# Fitting a minibinder to a bacterial anti-sigma factor antagonist

How do you cover a greasy patch of protein when polar and charged groups sit right beside it? That was the problem posed by this bacterial anti-sigma factor antagonist. Its largely helical site mixed leucine, valine and methionine with serine, threonine, lysine and arginine, and any polar group that a binder shuts away from water needs something in return.

Here is the target: MERISGDNYEIIVLEGRVDQDESEELEAMLNDCLDEGKYNICIDMIDVKHICSSALGVLVAIKRKIKNNQGDIKLIISNDNLLKLFQTTMLDKVFEIYESRRECLATFD

And here is the starting design, an 82-residue minibinder: DLPFAKLLYNNAFGVILEYSGQALADGIDVPKTRELKSEGERVYKASSKRIASSGPAEAIKIIDAAMALFRKYLSKLIKLYQ

Predicted structure:
């Protein structure tokens, strides 16, 4: 799990299986972003094969906190199965989803 | 296929639990949040029992019916957080 900082954005890169341990790391990293006053976040999930409900819950909780600070958290997803997971759980109604880093980052300019 | 349908089913219920748990912790519309959580739990318990005793085609039909209810509960939980 990697964090990449830019001028007015943060990218958190997830890959492989995002299970309970990875959910805790994601939550810690997102809380660090909030503590540092970084409220423009893209979650890169292009290489994610699986994500558990605990990780989805972390994203939901952070979304609310970040909106209260005039920011947003947006997702980068291109995998059809992962897109279907977000659609069936209604999380596609909660998060903006883009297919590339460039598209996601452009929304913060 | 049945393994993927089960994955979606389990995650939808998991998201209901995460949304409702966080809403309860924040004190958001507590009676309605408890109701939605309880409805999701009842559907999950009943459906999981039937899925376990069913063949694959019938299990997928049970999942689809449960998912329709879970999506209704999720829609309401999401609105409470807005």
């Amino acid at each position: 799990m990697e964090r990449i900082s830019g001028d007015n954005y943060e990218i958190i890169v997830l890959e492989g299986r995002v299970d309970q341990d990875e959910s805790e790391e994601l939550e810690a990293m997102l809380n660090d972003c909030l503590d540092e006053g970084k409220y423009n976040i893209c979650i890169d999930m292009i290489d994610v094969k699986h994500i558990c409900s605990s990780a989805l819950g972390v994203l939901v909780a952070i979304k609310r906190k970040i909106k209260n600070n005039q920011g947003d958290i947006k997702l980068i997803i291109s995998n059809d199965n992962l897109l279907k997971l977000f659609q069936t759980t209604m999380l596609d109604k909660v998060f903006e989803i883009y297919e590339s880093r460039r598209e996601c980052l452009a929304t913060f300019d | 296929d049945l393994p993927f349908a089960k994955l979606l089913y389990n995650n939808a219920f998991g998201v209901i639990l995460e949304y409702s748990g966080q809403a309860l912790a924040d004190g958001i519309d507590v009676p309605k949040t408890r109701e939605l959580k309880s409805e999701g739990e009842r559907v999950y318990k009943a459906s999981s029992k039937r899925i376990a005793s069913s063949g694959p085609a019938e299990a997928i039909k049970i999942i689809d019916a449960a998912m329709a209810l879970f999506r209704k509960y999720l829609s309401k939980l999401i609105k409470l957080y807005q």

The binder met the target with its first and third helices, and each variant was made from the best design so far. All the structures and binding changes I'll describe were computed, and none was measured in the lab.

## 1. Y81->K

Binder Y81, at the end of helix 3, rested against the target's R64. As a result of Y81->K, predicted affinity fell sharply. The variant had no reliable bound pose, so I can only infer a cause: lysine would have brought a positive charge up to a positive arginine.

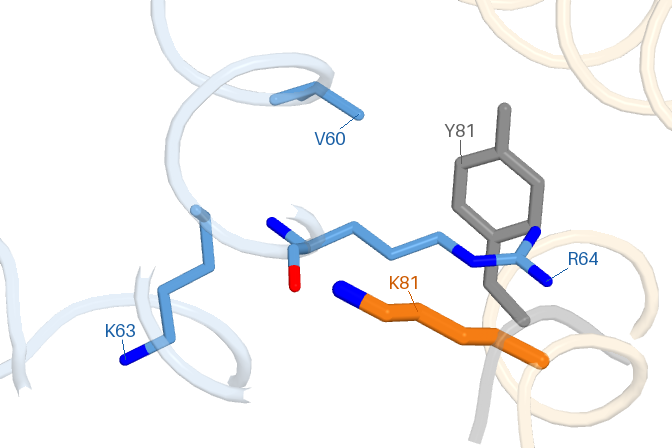
Y81->K laid onto the earlier design's pose, with the old side chain gray, the new one orange, and target V60, K63 and R64 blue. Throughout, dashed lines are the polar contacts of just the one model drawn; the description keeps to bonds found in a majority of the models.

## 2. Y19->T/R71->M

On binder helix 1, Y19 touched target V60. On helix 3, R71 hydrogen-bonded to the backbone of target Q87 and T88 and lay against M90. The outcome of Y19->T/R71->M was a predicted loss of binding. The new side chains could not be placed with confidence, and this variant alone could not tell me which swap was responsible.

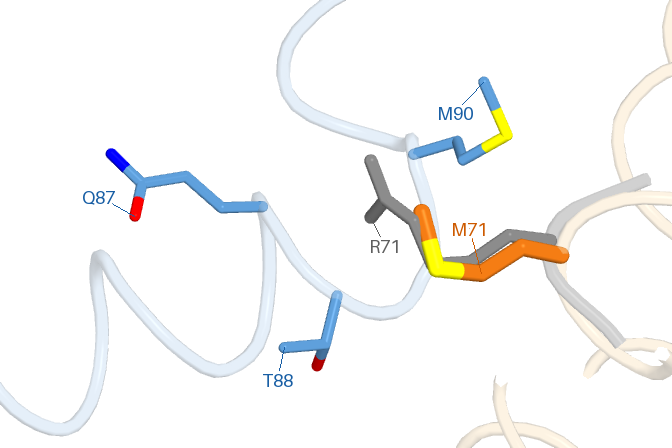
The R71->M swap, with target Q87, T88 and M90.

## 3. R71->M

Here binder R71, with its hydrogen bonds to the target backbone, was changed by itself. I'd call R71->M a loser for predicted binding. Again the pose was uncertain, but this swap was enough to do harm without Y19->T. Methionine kept much of arginine's length, which suggests that the charged, polar tip mattered.

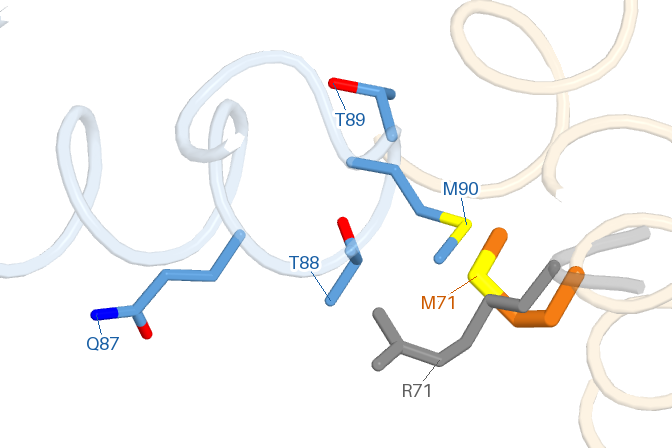
R71->M, with target Q87, T88, T89 and M90.

## 4. L74->K/Y81->F

Both swaps fell on binder helix 3, where L74 sat against target T89 and M90, and Y81 against target R64. As a result of L74->K/Y81->F, modelled affinity dropped steeply, and no trustworthy pose emerged. I suspect the cost of pushing lysine's charge into a nonpolar contact, although the two swaps were not tested separately.

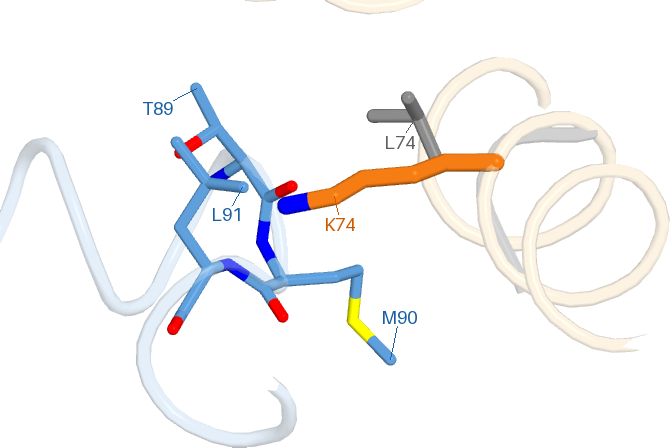
L74->K laid onto the earlier design's pose, with target T89, M90 and L91.

## 5. M67->I

Earlier in helix 3, binder M67 leaned on target T88. The outcome of M67->I was a large gain in predicted binding, and this variant replaced the start as the best design so far. I67 still touched T88, while binder L8 now reached that threonine too, and the backbone of binder Y81 hydrogen-bonded to target R64. Perhaps the shorter, less flexible isoleucine let both helices settle more snugly.

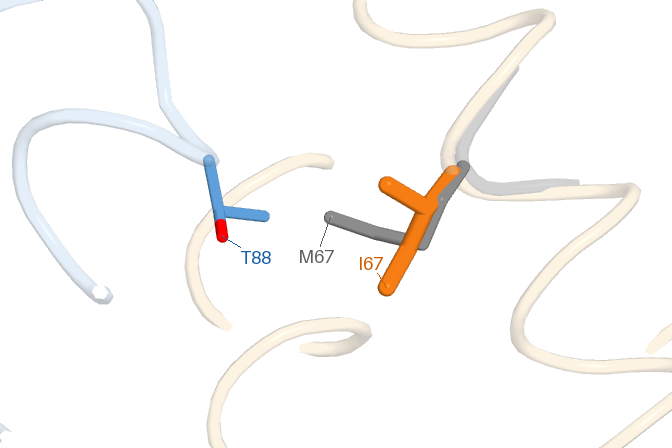
M67->I beside target T88.

## 6. Q82->E

The binder's last residue, Q82, lay just beyond helix 3 and only grazed target R64. I'd call Q82->E a loser for computed binding. You might have expected a salt bridge, but E82 made no lasting contact with the target, and the contacts did not explain the loss.

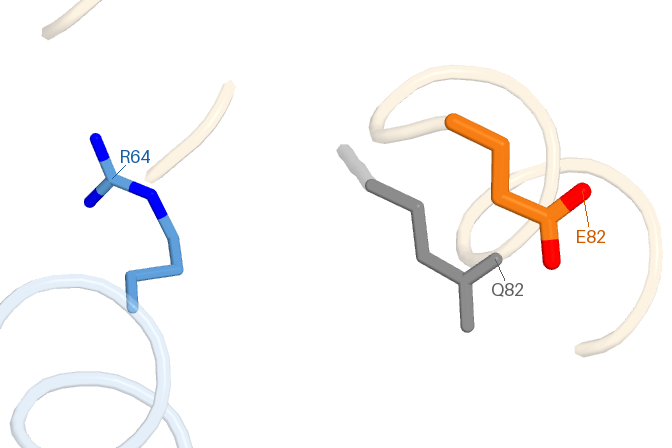
Q82->E, with target R64.

## 7. Y19->L

Back on helix 1, binder Y19 lay against target V60. As a result of Y19->L, predicted affinity increased, and L19 joined I67 in the best design so far. Leucine touched the same valine. My reading is that a compact aliphatic side chain suited this small hydrophobic partner better than a bulky ring bearing a hydroxyl.

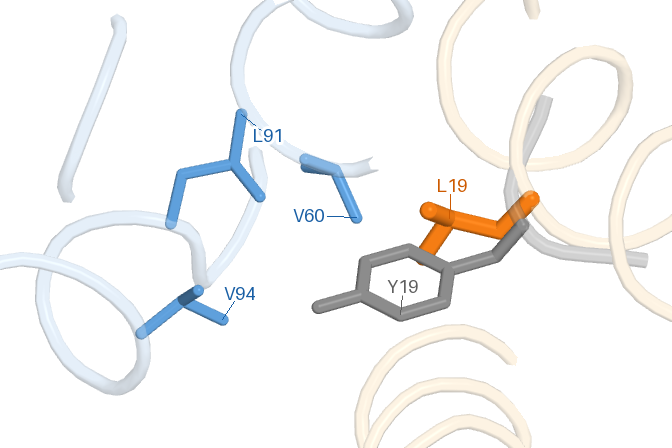
Y19->L, with target V60, L91 and V94.

## 8. Y81->T

By now, binder Y81 contacted target V60 and R64, and its backbone hydrogen-bonded to that arginine. The outcome of Y81->T was no real change in predicted binding, so tyrosine stayed. T81 gave up the packing but kept the backbone bond, and binder Q82 picked up target V94. Apparently the ring was dispensable, at least with this small, uncharged replacement.

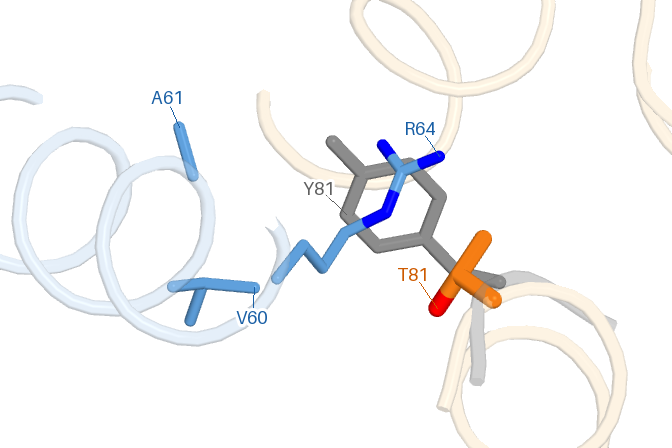
Y81->T, with target V60, A61 and R64.

## 9. E18->Y/Y81->N

Binder E18, on helix 1, lay across target S53, S54 and G57, while binder Y81 still met target V60 and R64. I'd call E18->Y/Y81->N a loser for modelled binding.

Y18 kept target S53 and G57, but N81 hardly reached R64. Nearby, binder L19 left target V60, binder Q22 traded target G57 and A61 for R64, and binder N11 gained target S53 and L56. That reshuffling probably cost more than it returned, though I can't assign it to either swap.

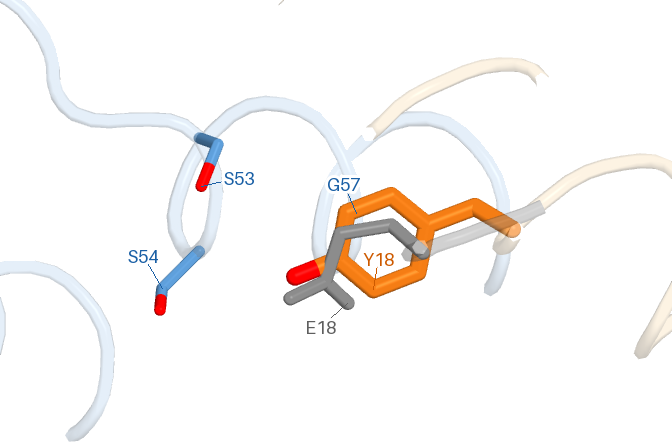
The E18->Y swap, with target S53, S54 and G57.

## 10. R71->K

In the best design so far, binder R71 hydrogen-bonded to the backbone of target Q87 and lay along T88 and M90. With R71->K, predicted affinity held, and arginine was retained. Lysine preserved both packing contacts without the hydrogen bond. Set beside the earlier methionine, this suggested that a long side chain with a positive tip mattered more than that particular bond.

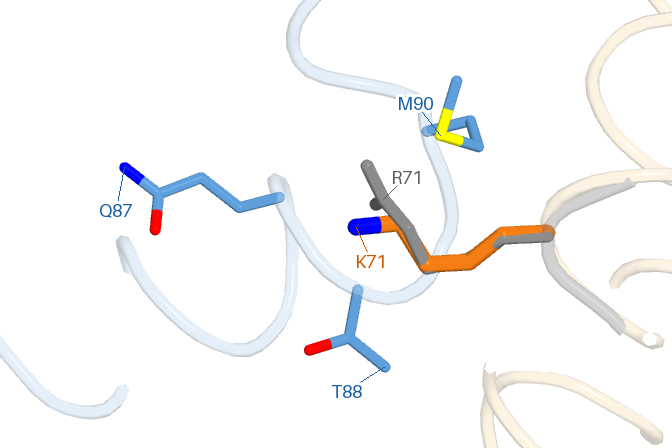
R71->K, with target Q87, T88 and M90.

## 11. N11->W

Binder N11, on helix 1, touched target L85. The outcome of N11->W was a severe loss of predicted binding. Yet tryptophan spread over target I51, C52, S53, L56, L85 and T89, and hydrogen-bonded to T89 and the backbone of L85.

Over on helix 3, binder I67 lost target T88, and binder L74 lost target M90. The big ring may have acted as a wedge, making contacts of its own at the expense of the overall fit.

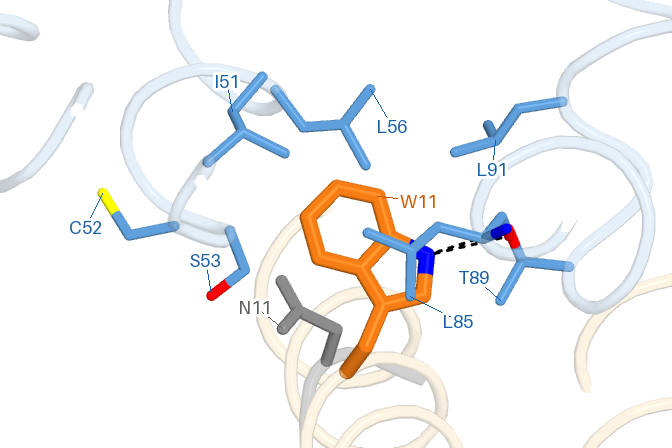
N11->W, with target I51, C52, S53, L56, L85, T89 and L91.

## 12. L74->R

Binder L74, nestled against target T89 and M90, was now changed alone. I'd call L74->R a heavy loser for predicted binding. There was no dependable pose to inspect. As in the variant carrying lysine here, the likely trouble was a charged group losing its water against a largely nonpolar surface.

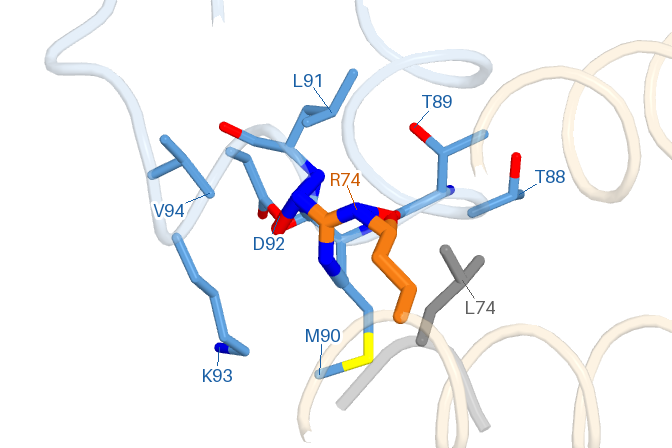
L74->R, with the target stretch from T88 to V94.

## 13. Q22->M

On helix 1, binder Q22 hydrogen-bonded to the backbone of target G57 and touched A61. After Q22->M, computed affinity held about level, and the swap was not carried forward. Methionine lay against target G57, V60 and A61, while the salt bridge from binder D26 to target R64 disappeared. Added nonpolar contact may have roughly paid for the lost polar interactions.

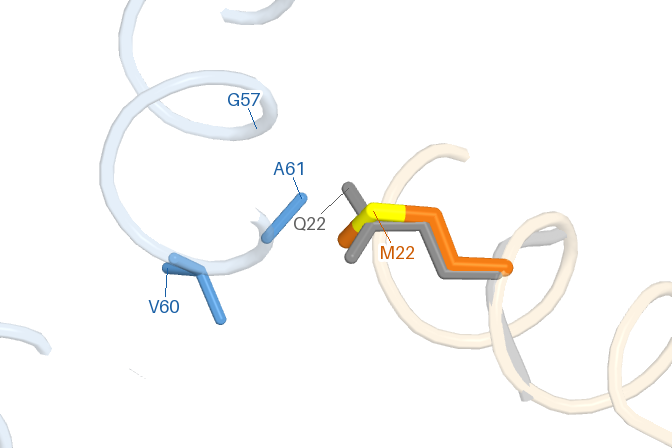
Q22->M, with target G57, V60 and A61.

## 14. N11->T/Y81->L

This variant changed both helices, at binder N11, which touched target L85, and binder Y81, which met target V60 and R64. The outcome of N11->T/Y81->L was a predicted gain in binding, and both swaps entered the best design so far.

T11 stayed on target L85, and L81 rested on target R64. Binder V15 gained target S53, and binder Q22 formed a hydrogen bond to R64. Modest, uncharged side chains may have let helix 1 seat better, but neither swap can take the credit alone.

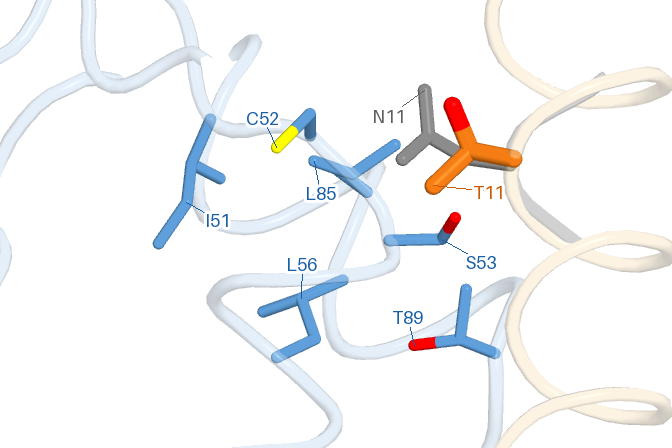
The N11->T swap, with target I51, C52, S53, L56, L85 and T89.

## 15. E18->M/L74->P

Binder E18 covered target S53, S54 and G57, and binder L74 covered target T89 and M90. As a result of E18->M/L74->P, predicted affinity plunged.

The binder shifted, leaving M18 on target S53 and L56, and P74 without a stable partner. Binder V15, L19 and Q22 lost their contacts with target L56, V60 and R64, respectively. Proline lacks the backbone NH that a helix relies on, so it plausibly distorted helix 3, though the methionine may also have contributed.

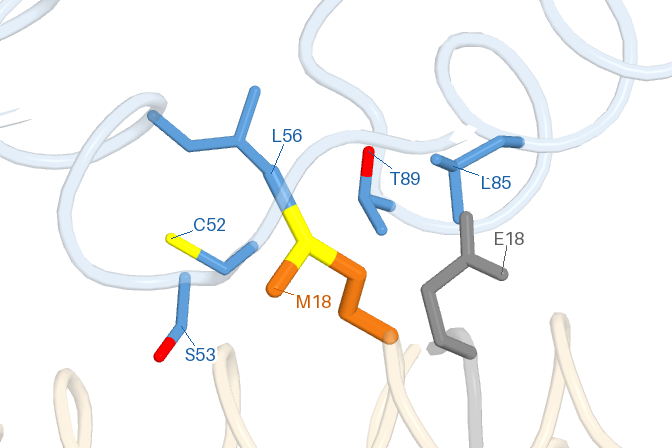
E18->M with the old binder laid onto the new pose, showing target C52, S53, L56, L85 and T89.

## 16. L7->A

Early in helix 1, binder L7 just brushed target H50. I'd call L7->A neutral for predicted binding, and leucine stayed. Alanine had no persistent target contact, while binder T11 picked up target S53. Position 7 seemed too peripheral for the trimming to matter.

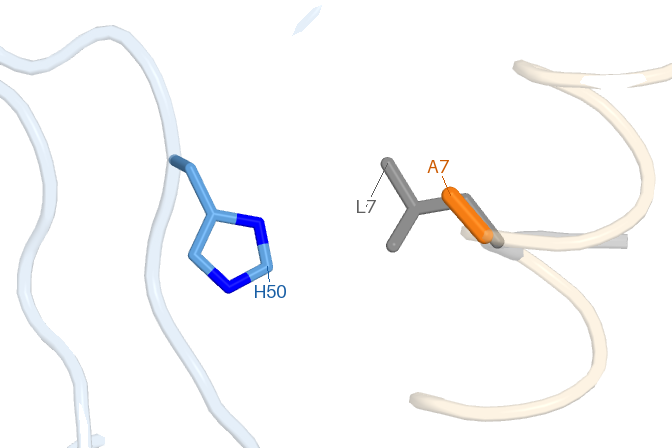
L7->A, with target H50.

## 17. T11->L/V15->N

These binder positions sat a turn apart on helix 1, with T11 against target L85, and V15 against target S53, L56 and T89. The outcome of T11->L/V15->N was a loss of modelled binding, and neither swap was kept.

L11 reached target C52, S53, L56, L85 and T89, and binder F4 and L7 also gained L85. N15 kept only target T89, hydrogen-bonding to its backbone, and binder Q22 lost its bond to target R64. Crowding at position 11, a polar amide at position 15, or both could have been responsible.

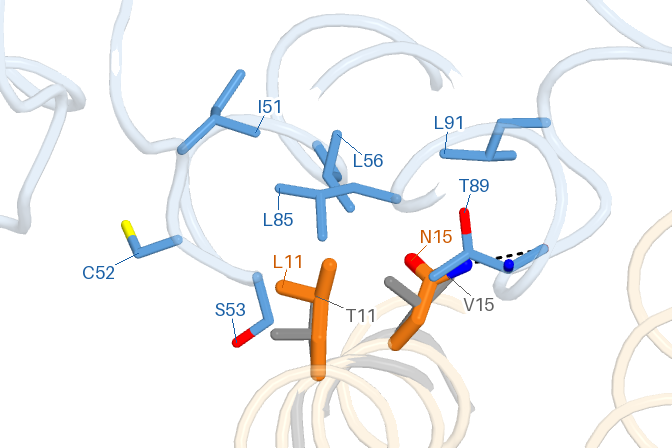
T11->L/V15->N, with target I51, C52, S53, L56, L85, T89 and L91.

## What this target wants from a binder

The best design overall was variant 14, which carried N11->T/Y19->L/M67->I/Y81->L and was predicted to bind far better than the start.

Here is its sequence: DLPFAKLLYNTAFGVILELSGQALADGIDVPKTRELKSEGERVYKASSKRIASSGPAEAIKIIDAAIALFRKYLSKLIKLLQ

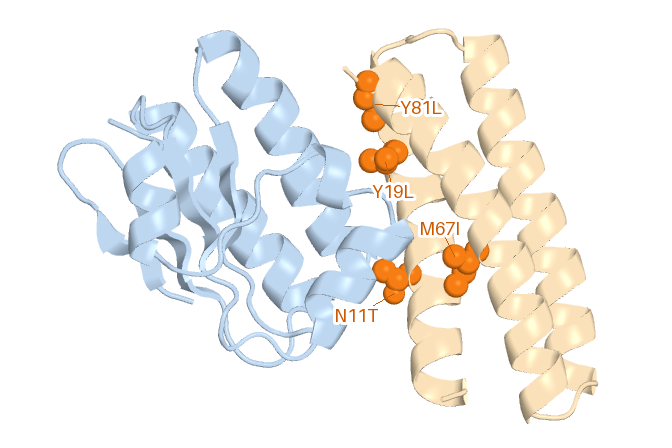
The whole final complex, with the target pale blue, the binder pale orange, and the side chains that differ from the start as orange spheres.

The predictions favored a core of compact, nonpolar side chains. On binder helix 3, that meant isoleucine at 67 against target T88, and leucine at 74 against target T89 and M90. On helix 1, it meant leucine at 19 against target V60 and, less certainly, valine at 15 against target L56 and T89. Binder F4 and L8 covered the area around target K84, and binder I78 met target M90 and V94, though these were never varied.

Around that core, the predictions favored a long, positive side chain at binder position 71. They also favored a small threonine at 11 together with an uncharged leucine at 81. Binder E18 lay over target S53, S54 and G57, while binder Q22 and D26 offered polar partners to target R64, although methionine served about as well at 22.

The predictions argued against positive charge at binder positions 74 and 81, tryptophan at 11, methionine at 71, glutamate at 82 and probably proline within helix 3. Above all, they favored side chains that let both helices sit on the target together, even when a larger residue could have touched more of it.